The target is a DRTGG domain-containing protein from an Armatimonadota bacterium, possibly a single domain of the full protein. The site is a patch of helices and adjoining loops, and the binder is a nanobody, numbered sequentially along its chain.

Target: MRWSDLVAALDATEAVSAPDFEFENCAAADLLSDILGTDKEDFVILTGQASPQAIRTAIAVGALGMVVVRGKHLPAETIALAENHGVPLAVTRLRMFETCVTAGEHLWTSPSIKS

Starting nanobody: EVQLQESGGGLVQAGGSLRLSCAASGSTISTYVMGWYRQAPGKQREVVAVINIRGKLSYVDSVKGRFTISRDNAKNTVYLQMNSLKPEDTAVYYCNVLSVFDPSLDEWGKGTLVTVSS

Predicted structure:
Amino acid sequence: MRWSDLVAALDATEAVSAPDFEFENCAAADLLSDILGTDKEDFVILTGQASPQAIRTAIAVGALGMVVVRGKHLPAETIALAENHGVPLAVTRLRMFETCVTAGEHLWTSPSIKS
Amino acid sequence: EVQLQESGGGLVQAGGSLRLSCAASGSTISTYVMGWYRQAPGKQREVVAVINIRGKLSYVDSVKGRFTISRDNAKNTVYLQMNSLKPEDTAVYYCNVLSVFDPSLDEWGKGTLVTVSS
Repeated sequence: MRWSDLVAALDATEAVSAPDFEFENCAAADLLSDILGTDKEDFVILTGQASPQAIRTAIAVGALGMVVVRGKHLPAETIALAENHGVPLAVTRLRMFETCVTAGEHLWTSPSIKS
Repeated sequence: EVQLQESGGGLVQAGGSLRLSCAASGSTISTYVMGWYRQAPGKQREVVAVINIRGKLSYVDSVKGRFTISRDNAKNTVYLQMNSLKPEDTAVYYCNVLSVFDPSLDEWGKGTLVTVSS
């Protein structure tokens, strides 16, 4: 799935843009400790966290990008940290459940069985 | 407090190799996220290579197979081996360390210039 397709499907606003990329999975959690524990690869984070600590967590686990749900305001420090480390960052008005369902519909309708 | 010193930049012909070093002082970097970033003139800084907290290596697609990030914990140093250099690799290269839990420990190096001539 392409990042640009996810952003469009979620009607999201990009706070930090980057060249488009493909990803294979999502890690969805509001607890940053659950995200830190992920063993996923080639993934985007879906979270209700808007703090700079969420960006640090994304960098630490090697996430390809991050979507903040529920239309939360992103502090300037969060945006700056994401920019300085090249982390794609977007905000959707959708709540966590709808965000996950929408992402899953797109991820699992591509060539999902091949692997 | 961590202080970073990059070295190994310079002028090299296309197809050549360079090894960048980033020596850390003031704290042990083995538990940090470590990375190399680059900024070409008039461009935004981009990620080149990262060692995450689990030691997994990641690279931007344009350098895969040509660049290798590594670390030597005994020397408190992170490296970027750059092979098969191309003119588009010309940039200032920055070392970065990032602490997951303490933002006051984050640090950027001052940068080292790499120029690849055709």

At the start, the binder's CDR1 and CDR2 meet target A60, and CDR2 also reaches the stretch from L36 to E41. CDR3 lies against target L36, Q53, R56, I59 and H85, with framework residues joining it at H85. The structures are models, and every effect on binding is computed rather than measured.

## Round 1: V100Y

V100, in CDR3, touches target L36 and hydrogen-bonds through its backbone to Q53. Tyrosine here is expected to help, and the variant becomes the current lead. Y100 keeps those contacts, extends to target R56, T57 and A60, and hydrogen-bonds to T57. A broad ring with a polar tip probably suits this partly polar surface.

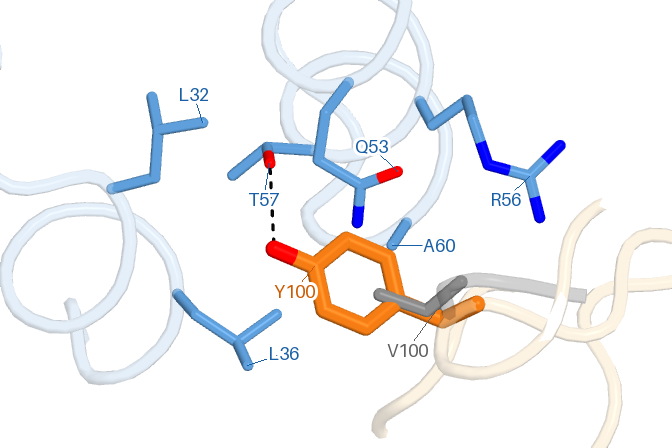
V100Y near target L36, Q53, R56 and T57, with the old side chain gray, the new one orange and the target's residues blue. These views use one predicted model apiece and draw its polar contacts as dashes; only those that persist from model to model count as bonds in the text.

## Round 2: L98G

CDR3's L98 rests against target R56 and I59. With glycine, predicted affinity falls sharply. G98 makes no lasting contact, and the hydrogen bonds from binder S99 to target R56 and binder Y100 to target T57 disappear. Leucine likely both fills space and steadies the loop.

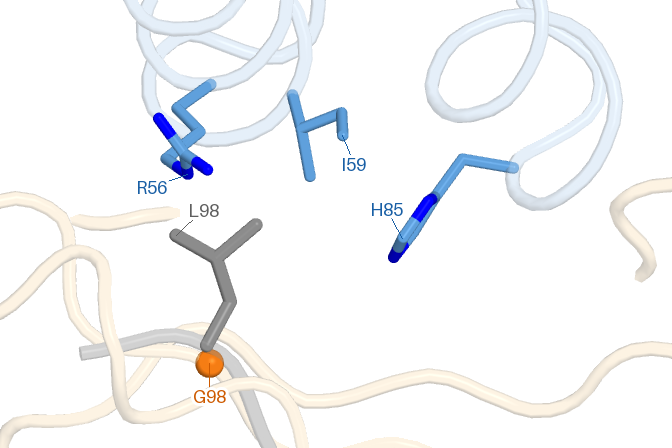
L98G with target R56, I59 and H85.

## Round 3: Y100E

Binder Y100 spans target L36, Q53, R56, T57 and A60. The glutamate variant scores below the current lead. E100 retains only the L36 contact and the backbone bond to Q53. It forms no salt bridge with target R56, so its charge seems a poor trade for the ring.

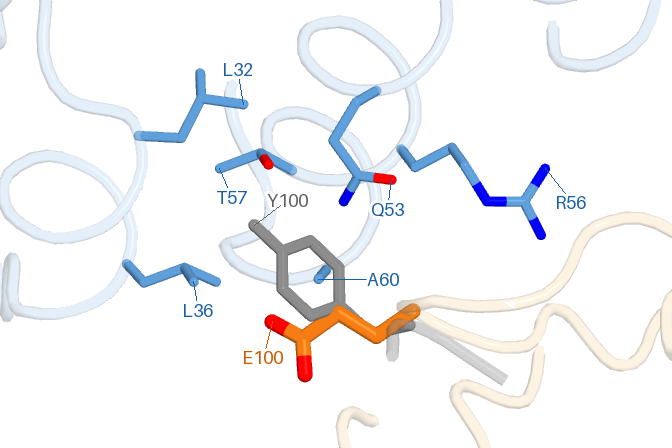
Y100E beside target L36, Q53, R56 and T57.

## Round 4: Y100N

Asparagine replaces the same tyrosine, which hydrogen-bonds to target T57. This edit is expected to hurt. N100 touches target A60 and keeps the backbone bond to Q53, but loses L36, R56 and T57. A neutral amide also falls short, suggesting that lost coverage matters beyond charge.

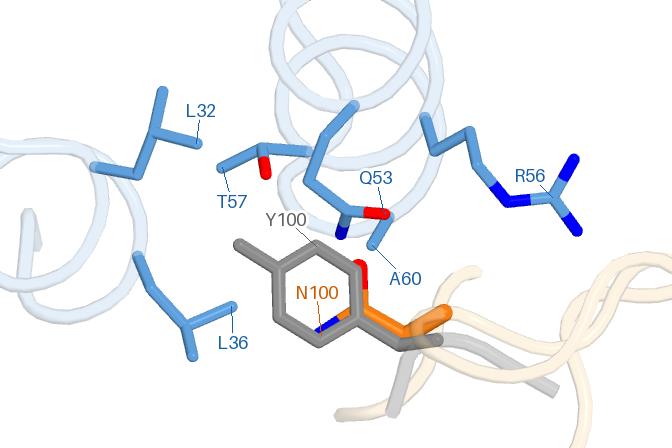
Y100N with target L36, Q53, T57 and A60.

## Round 5: P103A

P103, in CDR3, leans on target R56. Alanine is predicted to be tolerated, with no clear change, and P103 stays. A103 hydrogen-bonds to that arginine through its backbone, while binder D106 trades its salt bridge there for a hydrogen bond to target H85. The gains and losses may cancel.

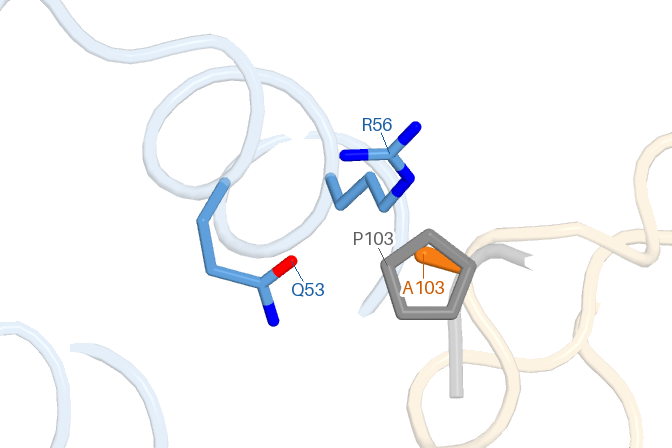
P103A near target Q53 and R56.

## Round 6: L98W

Tryptophan takes the place of binder L98 against target R56 and I59. The edit is predicted to be severely damaging. W98 adds contacts with target A60 and H85, but binder Y100 loses its backbone bond to Q53 and binder D106 its salt bridge to R56. The bulky ring probably displaces its neighbours.

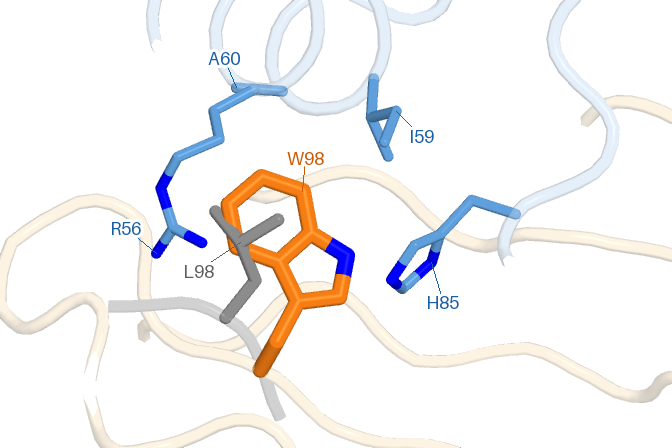
L98W among target R56, I59, A60 and H85.

## Round 7: I53W

In CDR2, I53 touches target L36 and A60 and shares a backbone hydrogen bond with A60. Predicted affinity rises sharply, making this the current lead. W53 meets the same residues, plausibly covering their nonpolar surface more fully, though the backbone bond goes.

The loop's bonds also rearrange, which may contribute. Binder N52 now bonds to the backbone of target A60, and binder K56 leaves its salt bridge with target E41 for the backbones of K40 and V61.

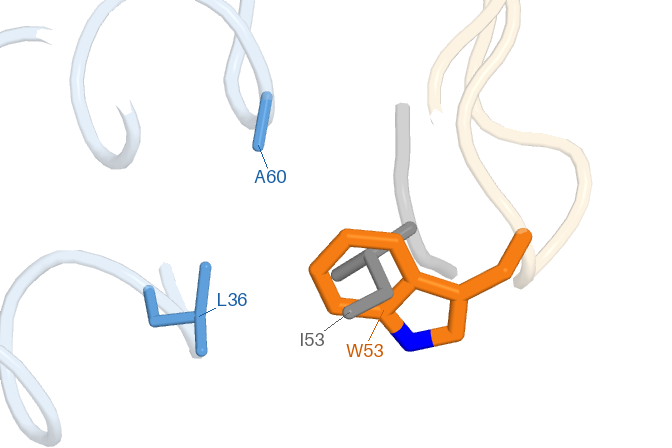
I53W with target L36 and A60, the old binder superimposed on the new pose.

## Round 8: L98P

Binder L98, still against target R56 and I59, becomes proline. The variant scores far below the current lead. No reliable binding arrangement emerges, so contacts cannot explain the result. Proline's restricted backbone may distort CDR3.

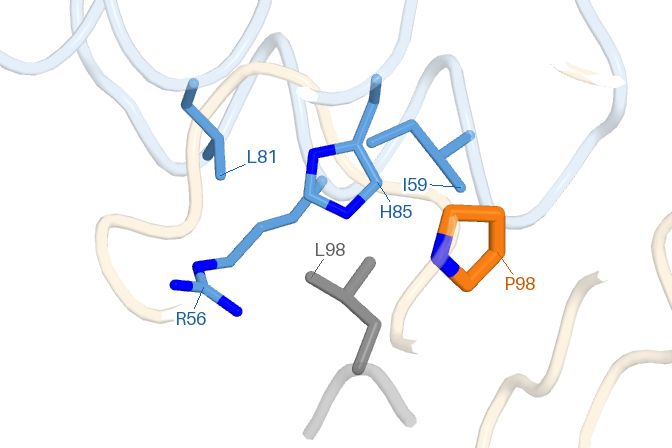
L98P overlaid on the earlier design's pose, near target R56, I59, L81 and H85.

## Round 9: Y100V

With W53 present, binder Y100, which covers target L36, Q53, R56 and T57, reverts to valine. Predicted affinity falls. V100 only grazes that surface, and binder L98 loses target I59. Tyrosine's reach apparently still matters after the CDR2 change.

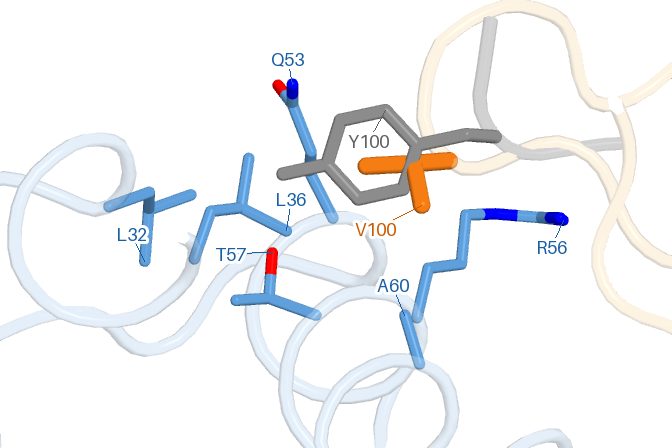
Y100V facing target L36, Q53, R56 and T57.

## Round 10: V33A

V33, in CDR1, sits against target A60. Shortening it to alanine is expected to hurt badly. A33 has no persistent contact, probably because it is too short to reach the target's own small side chain.

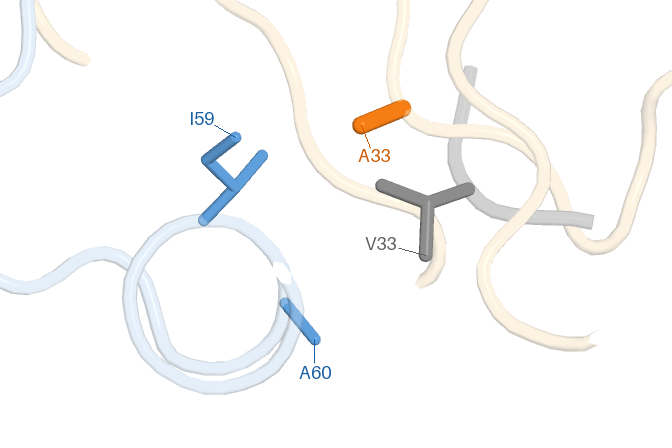
V33A opposite target I59 and A60.

## Round 11: Y100H

Histidine replaces binder Y100, whose contacts run from target L36 to the hydrogen bond with T57. This is predicted to be highly damaging. The complex has no dependable pose, leaving the cause uncertain, but a smaller, more polar ring appears to be no substitute for tyrosine.

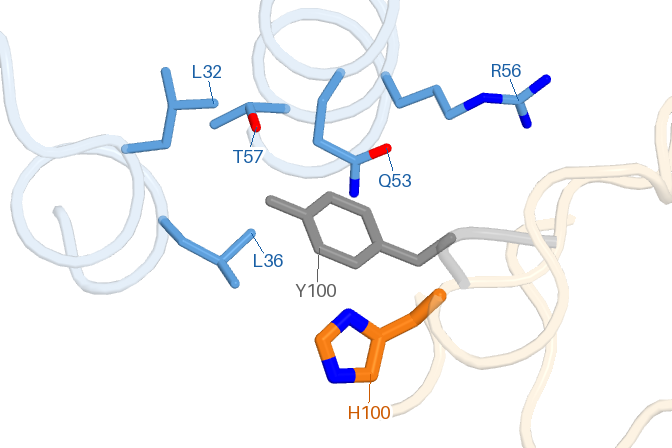
Y100H placed on the earlier design's pose, with target L36, Q53, R56 and T57.

## Round 12: W53S

Binder W53 lies across target L36 and A60. The serine variant scores below the current lead. S53 keeps neither contact, and a new hydrogen bond from binder Y100 to target Q53 does not compensate. This supports a role for nonpolar coverage at position 53.

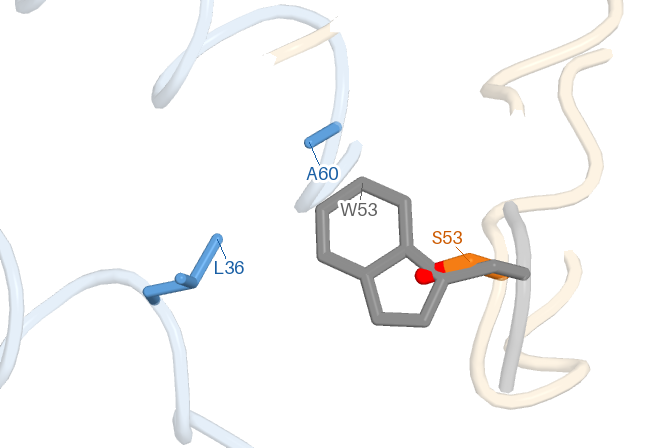
W53S beside target L36 and A60.

## Round 13: N52W

CDR2's N52 touches target A60 and hydrogen-bonds to its backbone. Tryptophan here is expected to hurt. W52 contacts target L36 and A60 but lacks that bond. With binder W53 already on those residues, another ring may add too little to repay the loss.

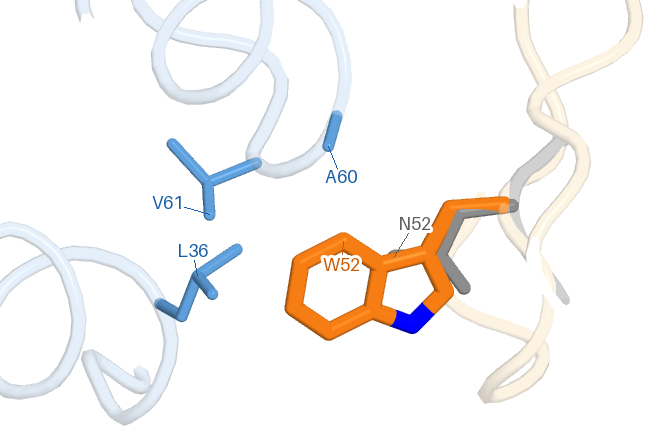
N52W near target L36, A60 and V61.

## Round 14: V33Y

Binder V33, in contact with target A60, is enlarged to tyrosine. Predicted affinity falls steeply. Y33 meets target I59 instead, and binder N52 and K56 lose their bonds to the target backbone, although K56 regains its salt bridge with target E41. The ring likely crowds CDR2 out of position.

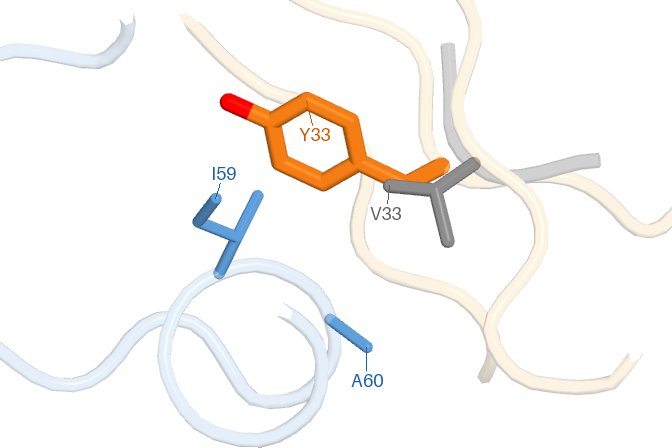
Y33 replacing V33 next to target I59 and A60.

## Round 15: N52V

Valine replaces binder N52, the hydrogen-bond partner of target A60's backbone. The variant scores far below the current lead. V52 touches target A60 and V61, but its side chain cannot hydrogen-bond, and binder K56 loses its bond to V61. Both replacements point to the value of asparagine's amide, though contacts do not clearly explain why valine fares worse than tryptophan.

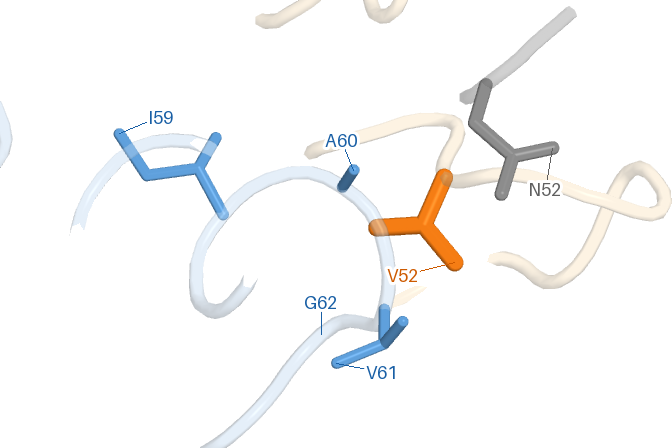
N52V alongside target I59, A60, V61 and G62.

## Round 16: S58G

S58, in CDR2, only brushes target G62. Glycine leaves predicted affinity essentially unchanged, so serine is retained. G58 is just as peripheral, and the new contacts of binder K56 with target T38 and D39 bring no evident benefit.

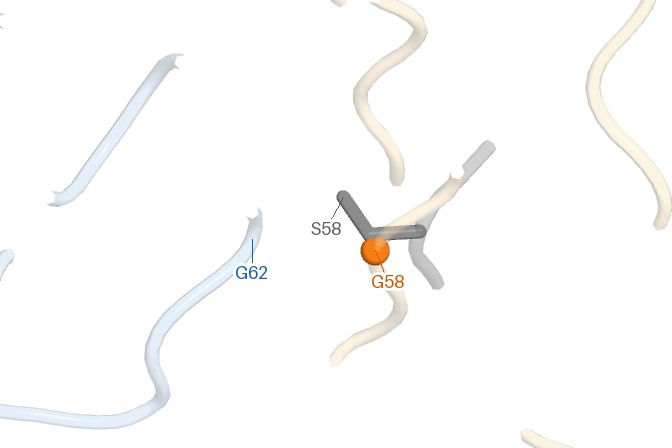
S58G near target G62.

## Round 17: P103D

Binder P103, resting on target R56, becomes aspartate. The edit is predicted to be advantageous and joins the current lead. D103 keeps the contact and takes over the salt bridge to target R56 from binder D106, which now hydrogen-bonds to target H85. Binder L98 also reaches H85, while S99 loses its backbone bond to target R56. Alanine moved D106 similarly without a gain, so the new charge pairing is the likely reason.

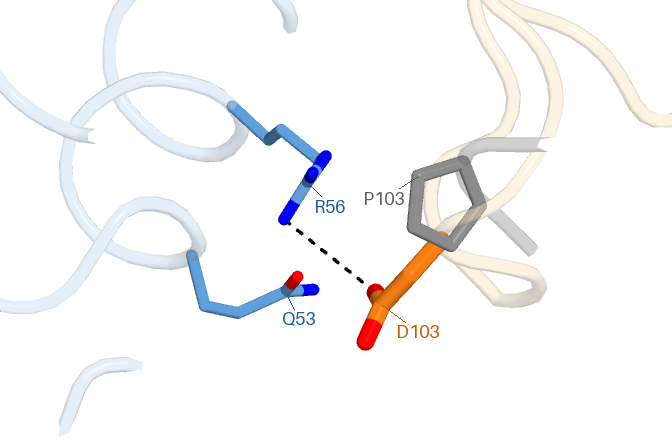
P103D with target Q53 and R56.

## The final design

The best design overall carries I53W/V100Y/P103D. It scores far above the starting nanobody, and its interface is predicted with confidence.

Final nanobody: EVQLQESGGGLVQAGGSLRLSCAASGSTISTYVMGWYRQAPGKQREVVAVINWRGKLSYVDSVKGRFTISRDNAKNTVYLQMNSLKPEDTAVYYCNVLSYFDDSLDEWGKGTLVTVSS

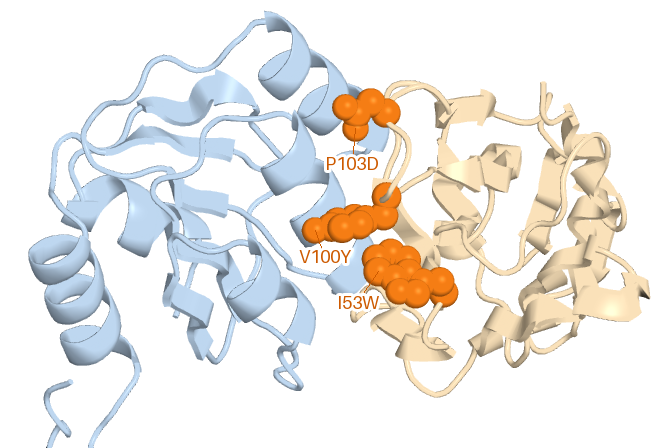
The whole final complex, with the target pale blue, the binder pale orange and the side chains that differ from the start as orange spheres.

## What this target wants

The predictions favor aromatic coverage at two binder positions: tryptophan at 53, over target L36 and A60, and tyrosine at 100, along target L36, Q53 and R56 with a hydrogen bond to T57. They also favor an acidic side chain at binder 103 to pair with target R56, and asparagine at binder 52 to bond with the backbone of target A60.

Elsewhere, size appears tightly constrained. Binder 33 does best with valine against target A60, and binder 98 with leucine against target R56, I59 and H85. Binder Y37, D106 and W108 also surround target H85 in the final model, but their importance is untested. Binder 58 accepts glycine.

The predictions argue against shrinking positions 33 and 98 or giving them aromatic rings, and against proline at 98. They likewise disfavor hydrophobic replacements for N52, serine at 53, and valine, glutamate, asparagine or histidine at 100. Added bulk seems to pay only where it covers more target surface while leaving the surrounding loops well seated.